The target is an HMA (heavy-metal-associated) domain-containing protein from Pseudomonadota. The site combines a helical surface, the edge of a strand and the neighbouring loops, and the binder is an antibody Fv.

Target sequence: MSAATVHTFQVEGMTCQHCVKAVTEAVKAVDASAEVKVQLSSGVVQVTSAQSDDALIIAIAEAGYGAGLA

Starting design: VH: QVQLVQSGAEVKKPGASVKVSCKASGYTFTLVPIHWVRQAPGQGLEWMGRIRPSNGATKYAPRLQDRVTMTRDTSTSTVYMELSSLRSEDTAVYYCARIELSRGIAVLSLAYWGQGTTVTVSS VL: DVVMTQSPLSLPVTLGQPASISCKSSQSVLRGYDTNDLNWFQQRPGQSPRRLIYKASTRASGVPDRFSGSGSGTDFTLKISRVEAEDVGVYYCMQSYQYPLTFGQGTRLEIK

Here is the predicted structure of the unmutated complex.
């Protein structure tokens, strides 16, 4: 079992709290226990999860927000 | 290299079902969503839905949601699209496609496409 | 649903000349400040679609630099600076802003 780690991503296109909710829900769809912290002004998203970086950025991209490692 | 290889052509009668397969290789199968798009003869492209292989979660086009089912088999790296209650207007080439994931960046864009599967529905 | 409208639907072009294809969406596909969820595909006769452009203006790997995309919000353009024989086919725009994903009707490019 992989331990949860903190992942830091740069996420494109977030401009409001609705976007924060959408990104948070996308992450939780692949890891319901994930913790998500969003810095809206910078577009930085921190995710605490045992999922891989790639799994998490794909989840965020499926919600419409391009995502990559910060 | 990423490859999506689809099952062969099918001929069906109205009212039947068809199940098309798409076998993925060259990447971690469970990681990347697979979409389905169809194209009727001489017509444009219609998005049908997508499946996330890691957990089987699906999203379908509202027009087709009552008749389409997408599944996957992680042991064979294969996704399936099943369309039931076939009509003549379901005659089309059916494509699977994968989204972009490159160098740690993911974008909702259909970057890789299968070769297509012709499904003909005729009496 | 977001409706994507292409023009022209038929585009005869002389070899070596430029071509321009318009795509208009029924609502903005601009995400945030500067990310347009707009894609262009080429389908050569008898082949699967091939991605040319994503995010309105980013050329996909392996796509020649004679292809370029521009536009924002609701109005987008694909340009081919010098048409070559292998460019014959149908070109589709697609929005990836919201589900369901939707395509334009296609523009058939032909050599005069």
């Amino acid at each position: 079992m992989s331990a949860a780690t903190v992942h830091t991503f740069q996420v494109e296109g977030m401009t409001c709290q609705h976007c924060v909710k959408a990104v948070t829900e996308a992450v939780k769809a692949v890891d319901a226990s994930a913790e998500v912290k969003v810095q809206l002004s910078s577009g930085v998203v921190q995710v605490t999860s045992a999922q891989s970086d790639d799994a998490l950025i794909i989840a965020i991209a499926e919600a419409g927000y391009g995502a990559g490692l910060a | 290299q990423v490859q999506l290889v689809q099952s062969g052509a099918e001929v069906k009668k109205p009212g039947a079902s068809v199940k098309v397969s798409c076998k993925a290789s060259g990447y971690t199968f469970t990681l990347v969503p697979i979409h389905w798009v169809r194209q009727a003869p001489g017509q444009g492209l219609e998005w049908m839905g997508r499946i996330r292989p890691s957990n089987g979660a699906t999203k379908y086009a509202p027009r087709l949601q009552d008749r389409v089912t997408m599944t996957r088999d992680t042991s064979t790296s294969t996704v399936y699209m099943e369309l039931s209650s076939l009509r003549s207007e379901d005659t089309a080439v059916y494509y699977c496609a994968r989204i972009e994931l490159s160098r740690g960046i993911a974008v909702l864009s259909l970057a890789y496409w299968g070769q297509g599967t012709t499904v003909t529905v005729s009496s | 649903d977001v409706v994507m409208t292409q023009s022209p639907l038929s585009l005869p072009v002389t070899l070596g000349q430029p071509a321009s294809i318009s795509c208009k969406s029924s609502q903005s596909v601009l995400r945030g400040y500067d990310t347009n969820d707009l894609n262009w595909f080429q389908q050569r006769p008898g082949q699967s679609p091939r991605r040319l452009i994503y995010k309105a203006s980013t050329r996909a790997s392996g796509v020649p630099d004679r292809f370029s995309g521009s536009g924002s919000g609701t109005d987008f353009t694909l340009k081919i600076s010098r048409v070559e024989a292998e460019d014959v086919g149908v070109y589709y725009c697609m929005q990836s802003y919201q589900y369901p994903l939707t395509f334009g009707q296609g523009t058939r490019l032909e050599i005069k």

Binder residues are marked VH or VL and numbered sequentially along each chain, not by an antibody scheme. All structures and effects on binding are computed, not measured, and reflect how a structure prediction model judges the interface. Each candidate is compared with the baseline, the best design so far.

## Candidate 1

Q: What follows from V to K at VH position 32 with G to L at VL position 32?

A: The pair is predicted to impair binding. VH V32 only grazes target I58, and VL G32 grazes target G13 and T15. The variant cannot be placed reliably, so contacts offer no explanation.

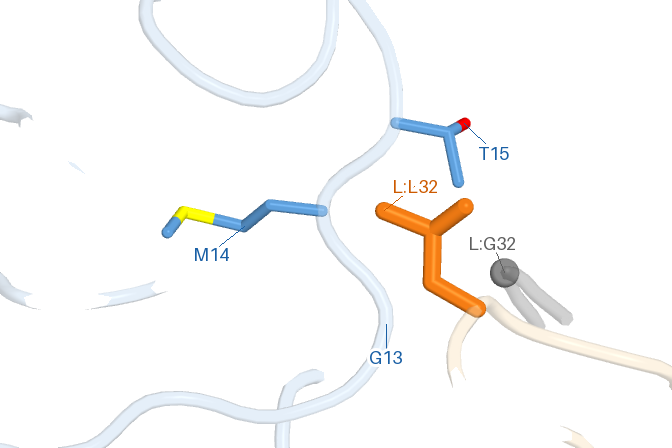
G to L at VL position 32, overlaid on the earlier pose, with the old residue gray, the new orange and target G13, M14 and T15 blue. These views use one predicted model apiece and draw its polar contacts as dashes; the text counts only contacts that most of the models share.

## Candidate 2

Q: What does A to V at VH position 106, in CDR-H3, do?

A: It comes out far ahead in the prediction and becomes the baseline. Valine keeps the backbone hydrogen bond to target A67 and rests against target I57 and A61 instead of I57 and I58, plausibly filling this hydrophobic patch better. At target E62, a hydrogen bond from VH H35 appears and the VH R52 salt bridge goes. VH G104 loses its backbone bond to target L69.

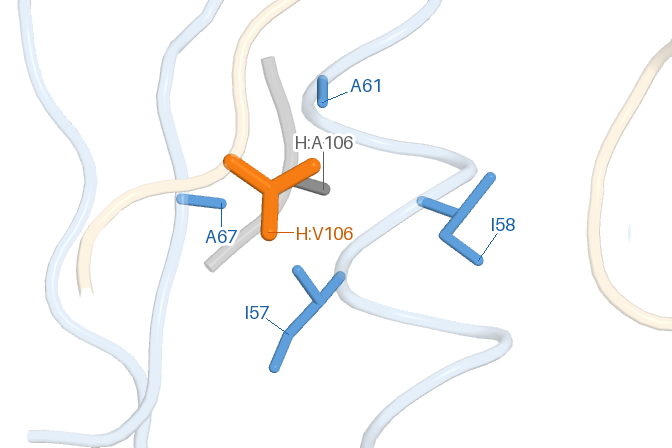
A to V at VH position 106, with target I57, I58, A61 and A67.

## Candidate 3

Q: How does I to W at VH position 105 fare with D to N at VL position 37?

A: Affinity is expected to fall sharply. Tryptophan extends isoleucine's contacts with target E12, G66 and A67 to Q10 and G68, and VL N37 bonds to the target G64 backbone. However, VH H35 and VL Y99 lose hydrogen bonds to target E62.

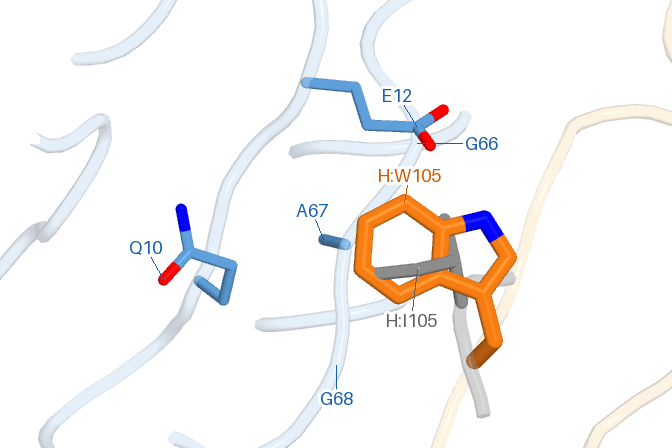
I to W at VH position 105, with target Q10, E12 and G66 to G68.

## Candidate 4

Q: What about I to W at VH position 105 alone?

A: It also lands far behind in the prediction, so the drop does not require the VL mutation. Tryptophan makes the same broader contacts, which do not explain the result.

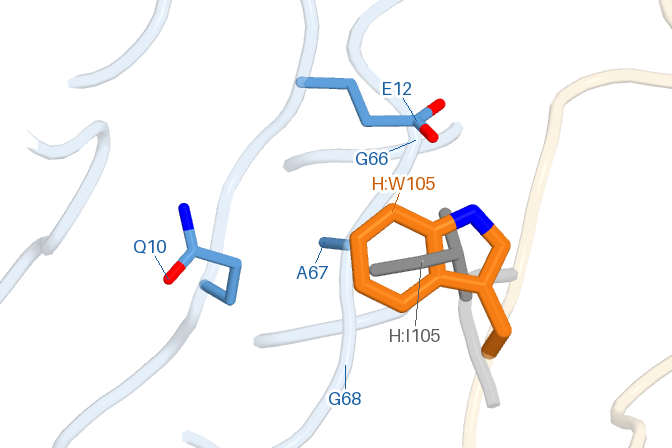
I to W at VH position 105, beside target Q10, E12 and G66 to G68.

## Candidate 5

Q: What if I to W at VH position 105 accompanies V to A at VH position 106?

A: This is predicted to improve binding, and both mutations enter the baseline. Tryptophan covers target Q10, E12 and G66 to G68. Alanine gives up valine's packing but holds the backbone bond to target A67, while VH G104 regains its bond to target L69. Only VH position 106 differs from candidate 4, suggesting that tryptophan needs a small neighbour for the loop to settle along the strand.

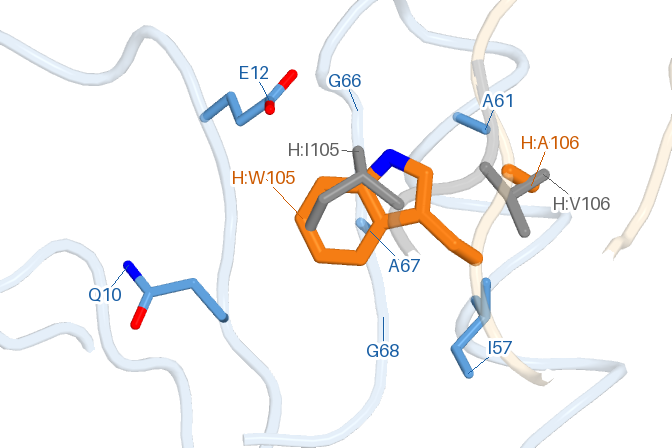
I to W at VH position 105 and V to A at VH position 106, with target Q10, E12, I57, A61 and G66 to G68.

## Candidate 6

Q: What comes of K to R at VL position 55, in CDR-L2?

A: Predicted binding is essentially unchanged, and lysine stays. Either positive side chain forms a salt bridge with target E12.

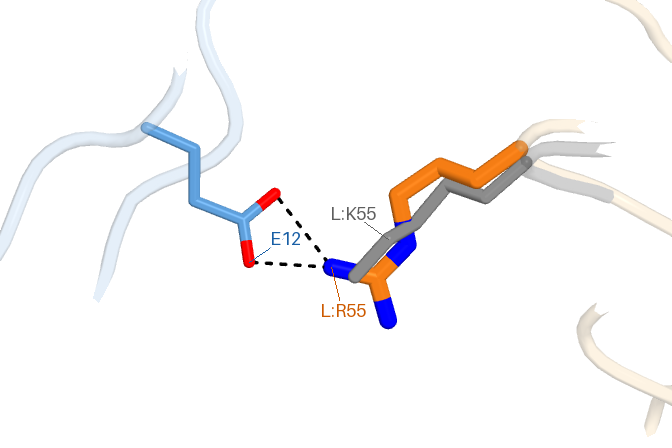
K to R at VL position 55, with target E12.

## Candidate 7

Q: How do R to M at VH position 52 and V to L at VH position 107 fare together?

A: They are expected to reduce affinity greatly. In CDR-H2, methionine meets target E62 where arginine touched target V30, and nearby VH N55 loses its bond to target A29. VH residue 107 skims the target either way. The pair does not reveal each mutation's share.

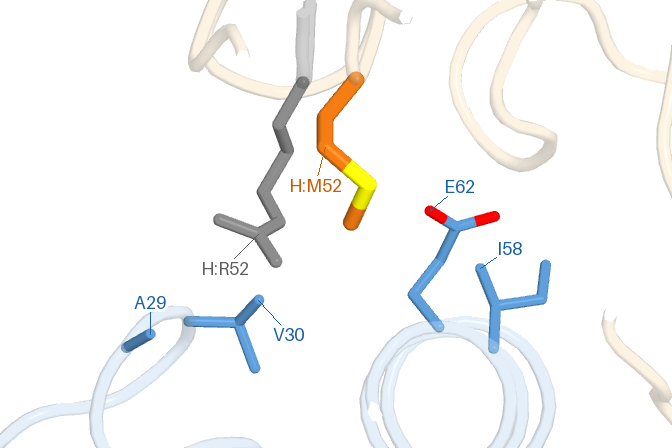
R to M at VH position 52, with target A29, V30, I58 and E62.

## Candidate 8

Q: What does R to V at VL position 31, in CDR-L1, do?

A: It is predicted to impair binding severely. Arginine lies against target G13, G64 and Y65, hydrogen bonding to Y65 and the G64 backbone. Short, nonpolar valine retains only contact with target Y65.

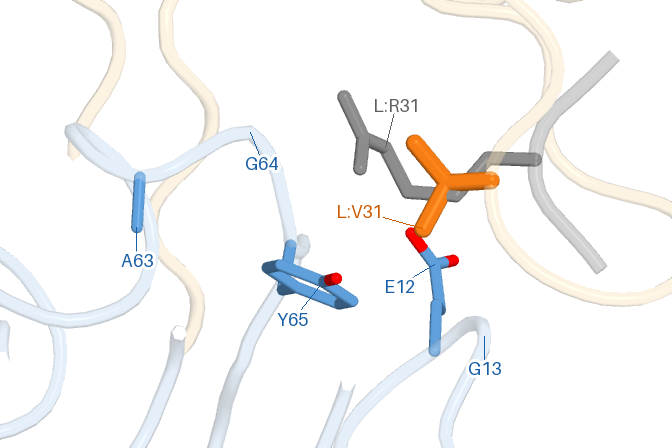
R to V at VL position 31, with target G13, G64 and Y65.

## Candidate 9

Q: What follows from W to R at VH position 105?

A: The candidate comes out far behind in the prediction. Arginine gains a salt bridge with target E12 but loses tryptophan's broad packing. Covering this surface appears to matter more than matching its charge.

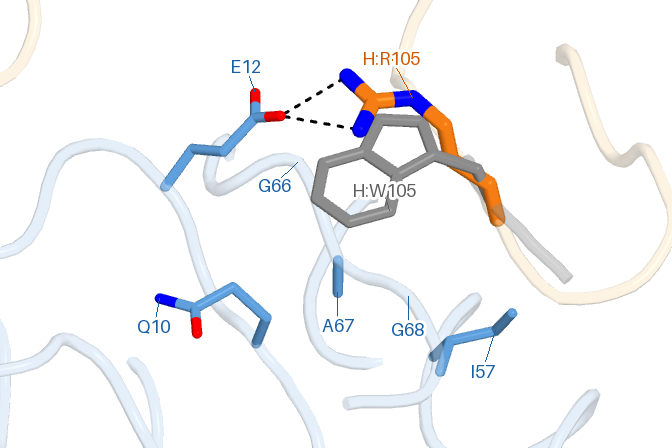
W to R at VH position 105, with target Q10, E12 and G66 to G68.

## Candidate 10

Q: How does R to Q at VL position 31 fare?

A: A large loss of affinity is expected. Glutamine preserves the bond to the target G64 backbone, but not the Y65 hydrogen bond or G13 contact. Arginine's reach or charge may be needed.

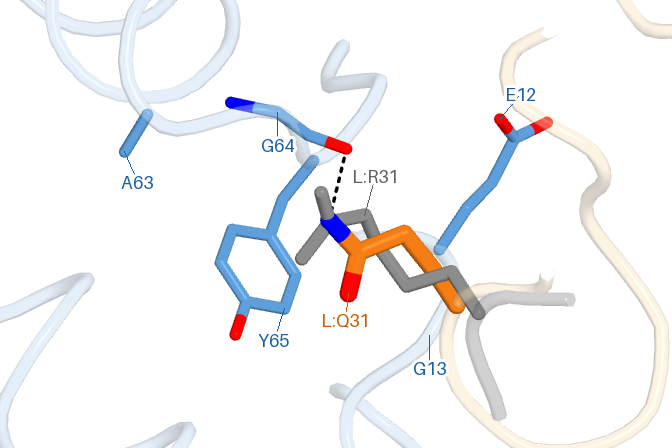
R to Q at VL position 31, with target G13, G64 and Y65.

## Candidate 11

Q: What about Y to W at VL position 33, in CDR-L1?

A: Predicted binding is much impaired. Both rings rest on target T15, so the local contact does not explain it. Hydrogen bonds lost elsewhere, from VH H35 to target E62 and VH N55 to target A29, may contribute.

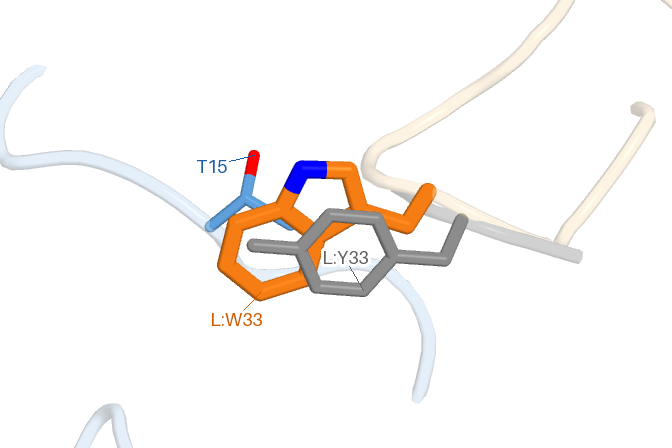
Y to W at VL position 33, with target T15.

## Candidate 12

Q: What comes of A to S at VH position 106 with Y to G at VL position 33?

A: The pair falls far behind in the prediction. Serine keeps the backbone bond to target A67 and touches target I57, while glycine leaves target T15 almost uncovered. The missing ring may matter, but neither mutation is isolated.

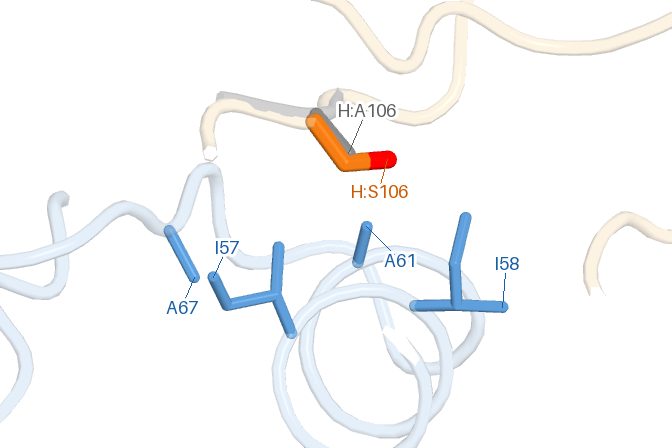
A to S at VH position 106, with target I57, I58, A61 and A67.

## Candidate 13

Q: What does W to F at VH position 105 do?

A: It is expected to reduce affinity sharply. Phenylalanine still meets target E12, G66 and A67 but misses Q10 and G68, suggesting that the smaller ring spans too little surface.

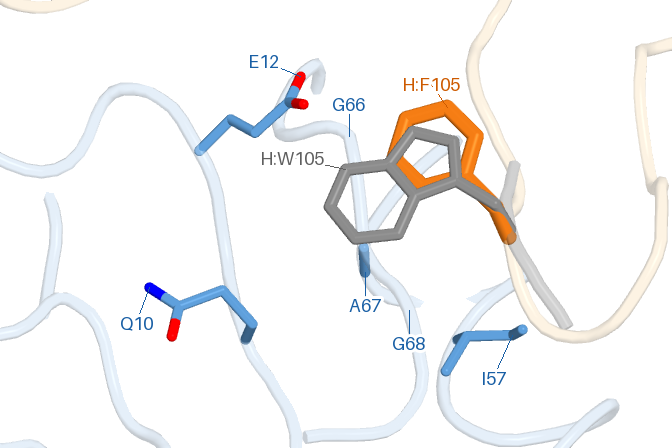
W to F at VH position 105, with target Q10, E12 and G66 to G68.

## Candidate 14

Q: How does N to F at VH position 55, in CDR-H2, fare?

A: The prediction puts it far behind. Asparagine hydrogen bonds to the target A29 backbone. Phenylalanine's side chain cannot, and it finds no lasting contact instead.

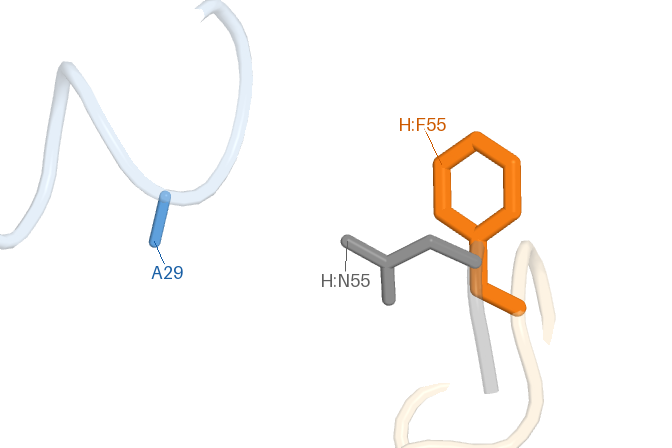
N to F at VH position 55, with target A29.

## Candidate 15

Q: What follows from R to S at VL position 31?

A: It is predicted to impair binding greatly. No reliable arrangement of the complex emerges, though serine is presumably too short to replace arginine against target G13, G64 and Y65.

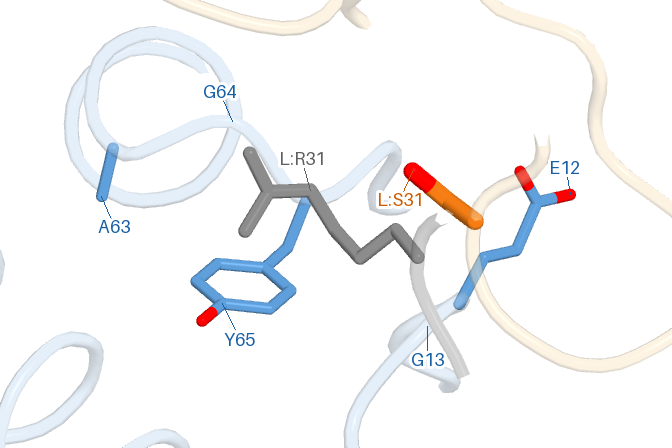
R to S at VL position 31, with target G13, G64 and Y65.

## Candidate 16

Q: What if W to M at VH position 105 accompanies Y to N at VL position 33?

A: Expected affinity drops steeply. The rings covering the target strand and target T15 are both removed, but the modelled complex is too uncertain to show new contacts or single out either mutation.

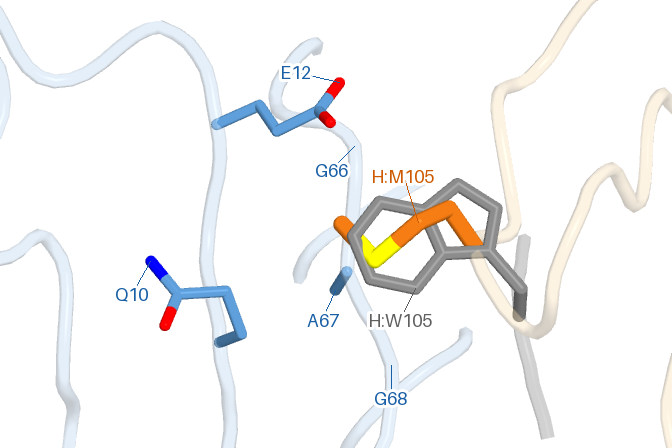
W to M at VH position 105, with target Q10, E12 and G66 to G68.

## Candidate 17

Q: What about N to L at VH position 55?

A: It comes out behind in the prediction. Leucine is near asparagine in size, yet loses the bond to target A29, and VH R52 leaves target V30. As with phenylalanine, the missing amide is a likely cause.

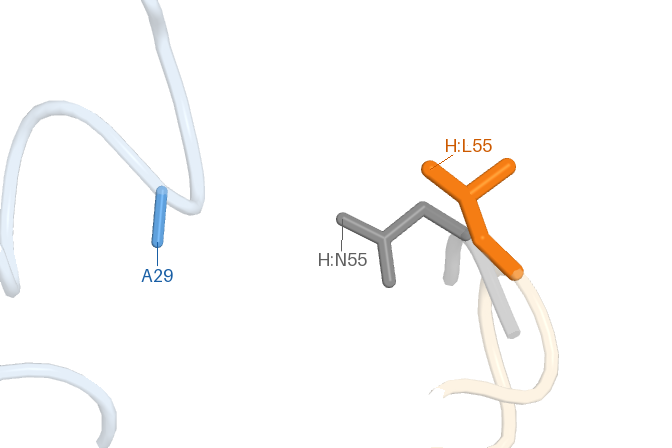
N to L at VH position 55, with target A29.

## Candidate 18

Q: What does V to L at VH position 107 do alone?

A: It is expected to reduce affinity. Both residues only brush target A61 and G66, so the effect may be indirect: VH H35 and VH N55 lose their hydrogen bonds to the target. The larger drop in candidate 7 suggests that methionine adds a cost there.

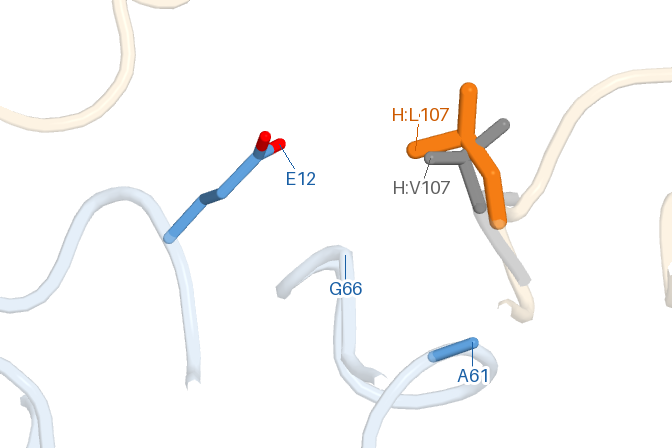
V to L at VH position 107, with target E12, A61 and G66.

## What the predictions favor

Candidate 5 is the best design overall. It is far ahead of the start in the prediction, with a confidently modelled interface, yet differs only by I to W at VH position 105.

Final design: VH: QVQLVQSGAEVKKPGASVKVSCKASGYTFTLVPIHWVRQAPGQGLEWMGRIRPSNGATKYAPRLQDRVTMTRDTSTSTVYMELSSLRSEDTAVYYCARIELSRGWAVLSLAYWGQGTTVTVSS VL: DVVMTQSPLSLPVTLGQPASISCKSSQSVLRGYDTNDLNWFQQRPGQSPRRLIYKASTRASGVPDRFSGSGSGTDFTLKISRVEAEDVGVYYCMQSYQYPLTFGQGTRLEIK

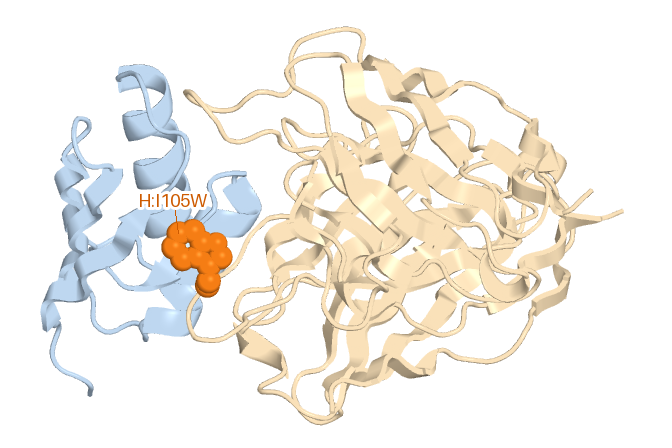
The final complex, with the target pale blue, the binder pale orange and I to W at VH position 105 as orange spheres.

The predictions favor a CDR-H3 that pairs with the target strand, through backbone bonds from VH G104 to target L69 and VH A106 to target A67. The broad ring of VH W105 covers the adjacent surface. Alanine suits VH position 106 beside tryptophan, whereas valine suits it beside isoleucine.

Around this loop, they favor long, hydrogen-bonding VL R31 at target G64 and Y65, the VH N55 amide at target A29, the VL Y33 ring on target T15, and lysine or arginine at VL position 55 facing target E12. VH H35, VH R50 and VL Y99 give target E62 polar partners, while VH L31 and VH L101 cover the helix near target D54, although no candidate tests these positions.

The predictions argue against shortening VL R31, replacing VH W105, putting nonpolar residues at VH position 55, enlarging VL Y33 or VH V107, and combining VH W105 with VH V106.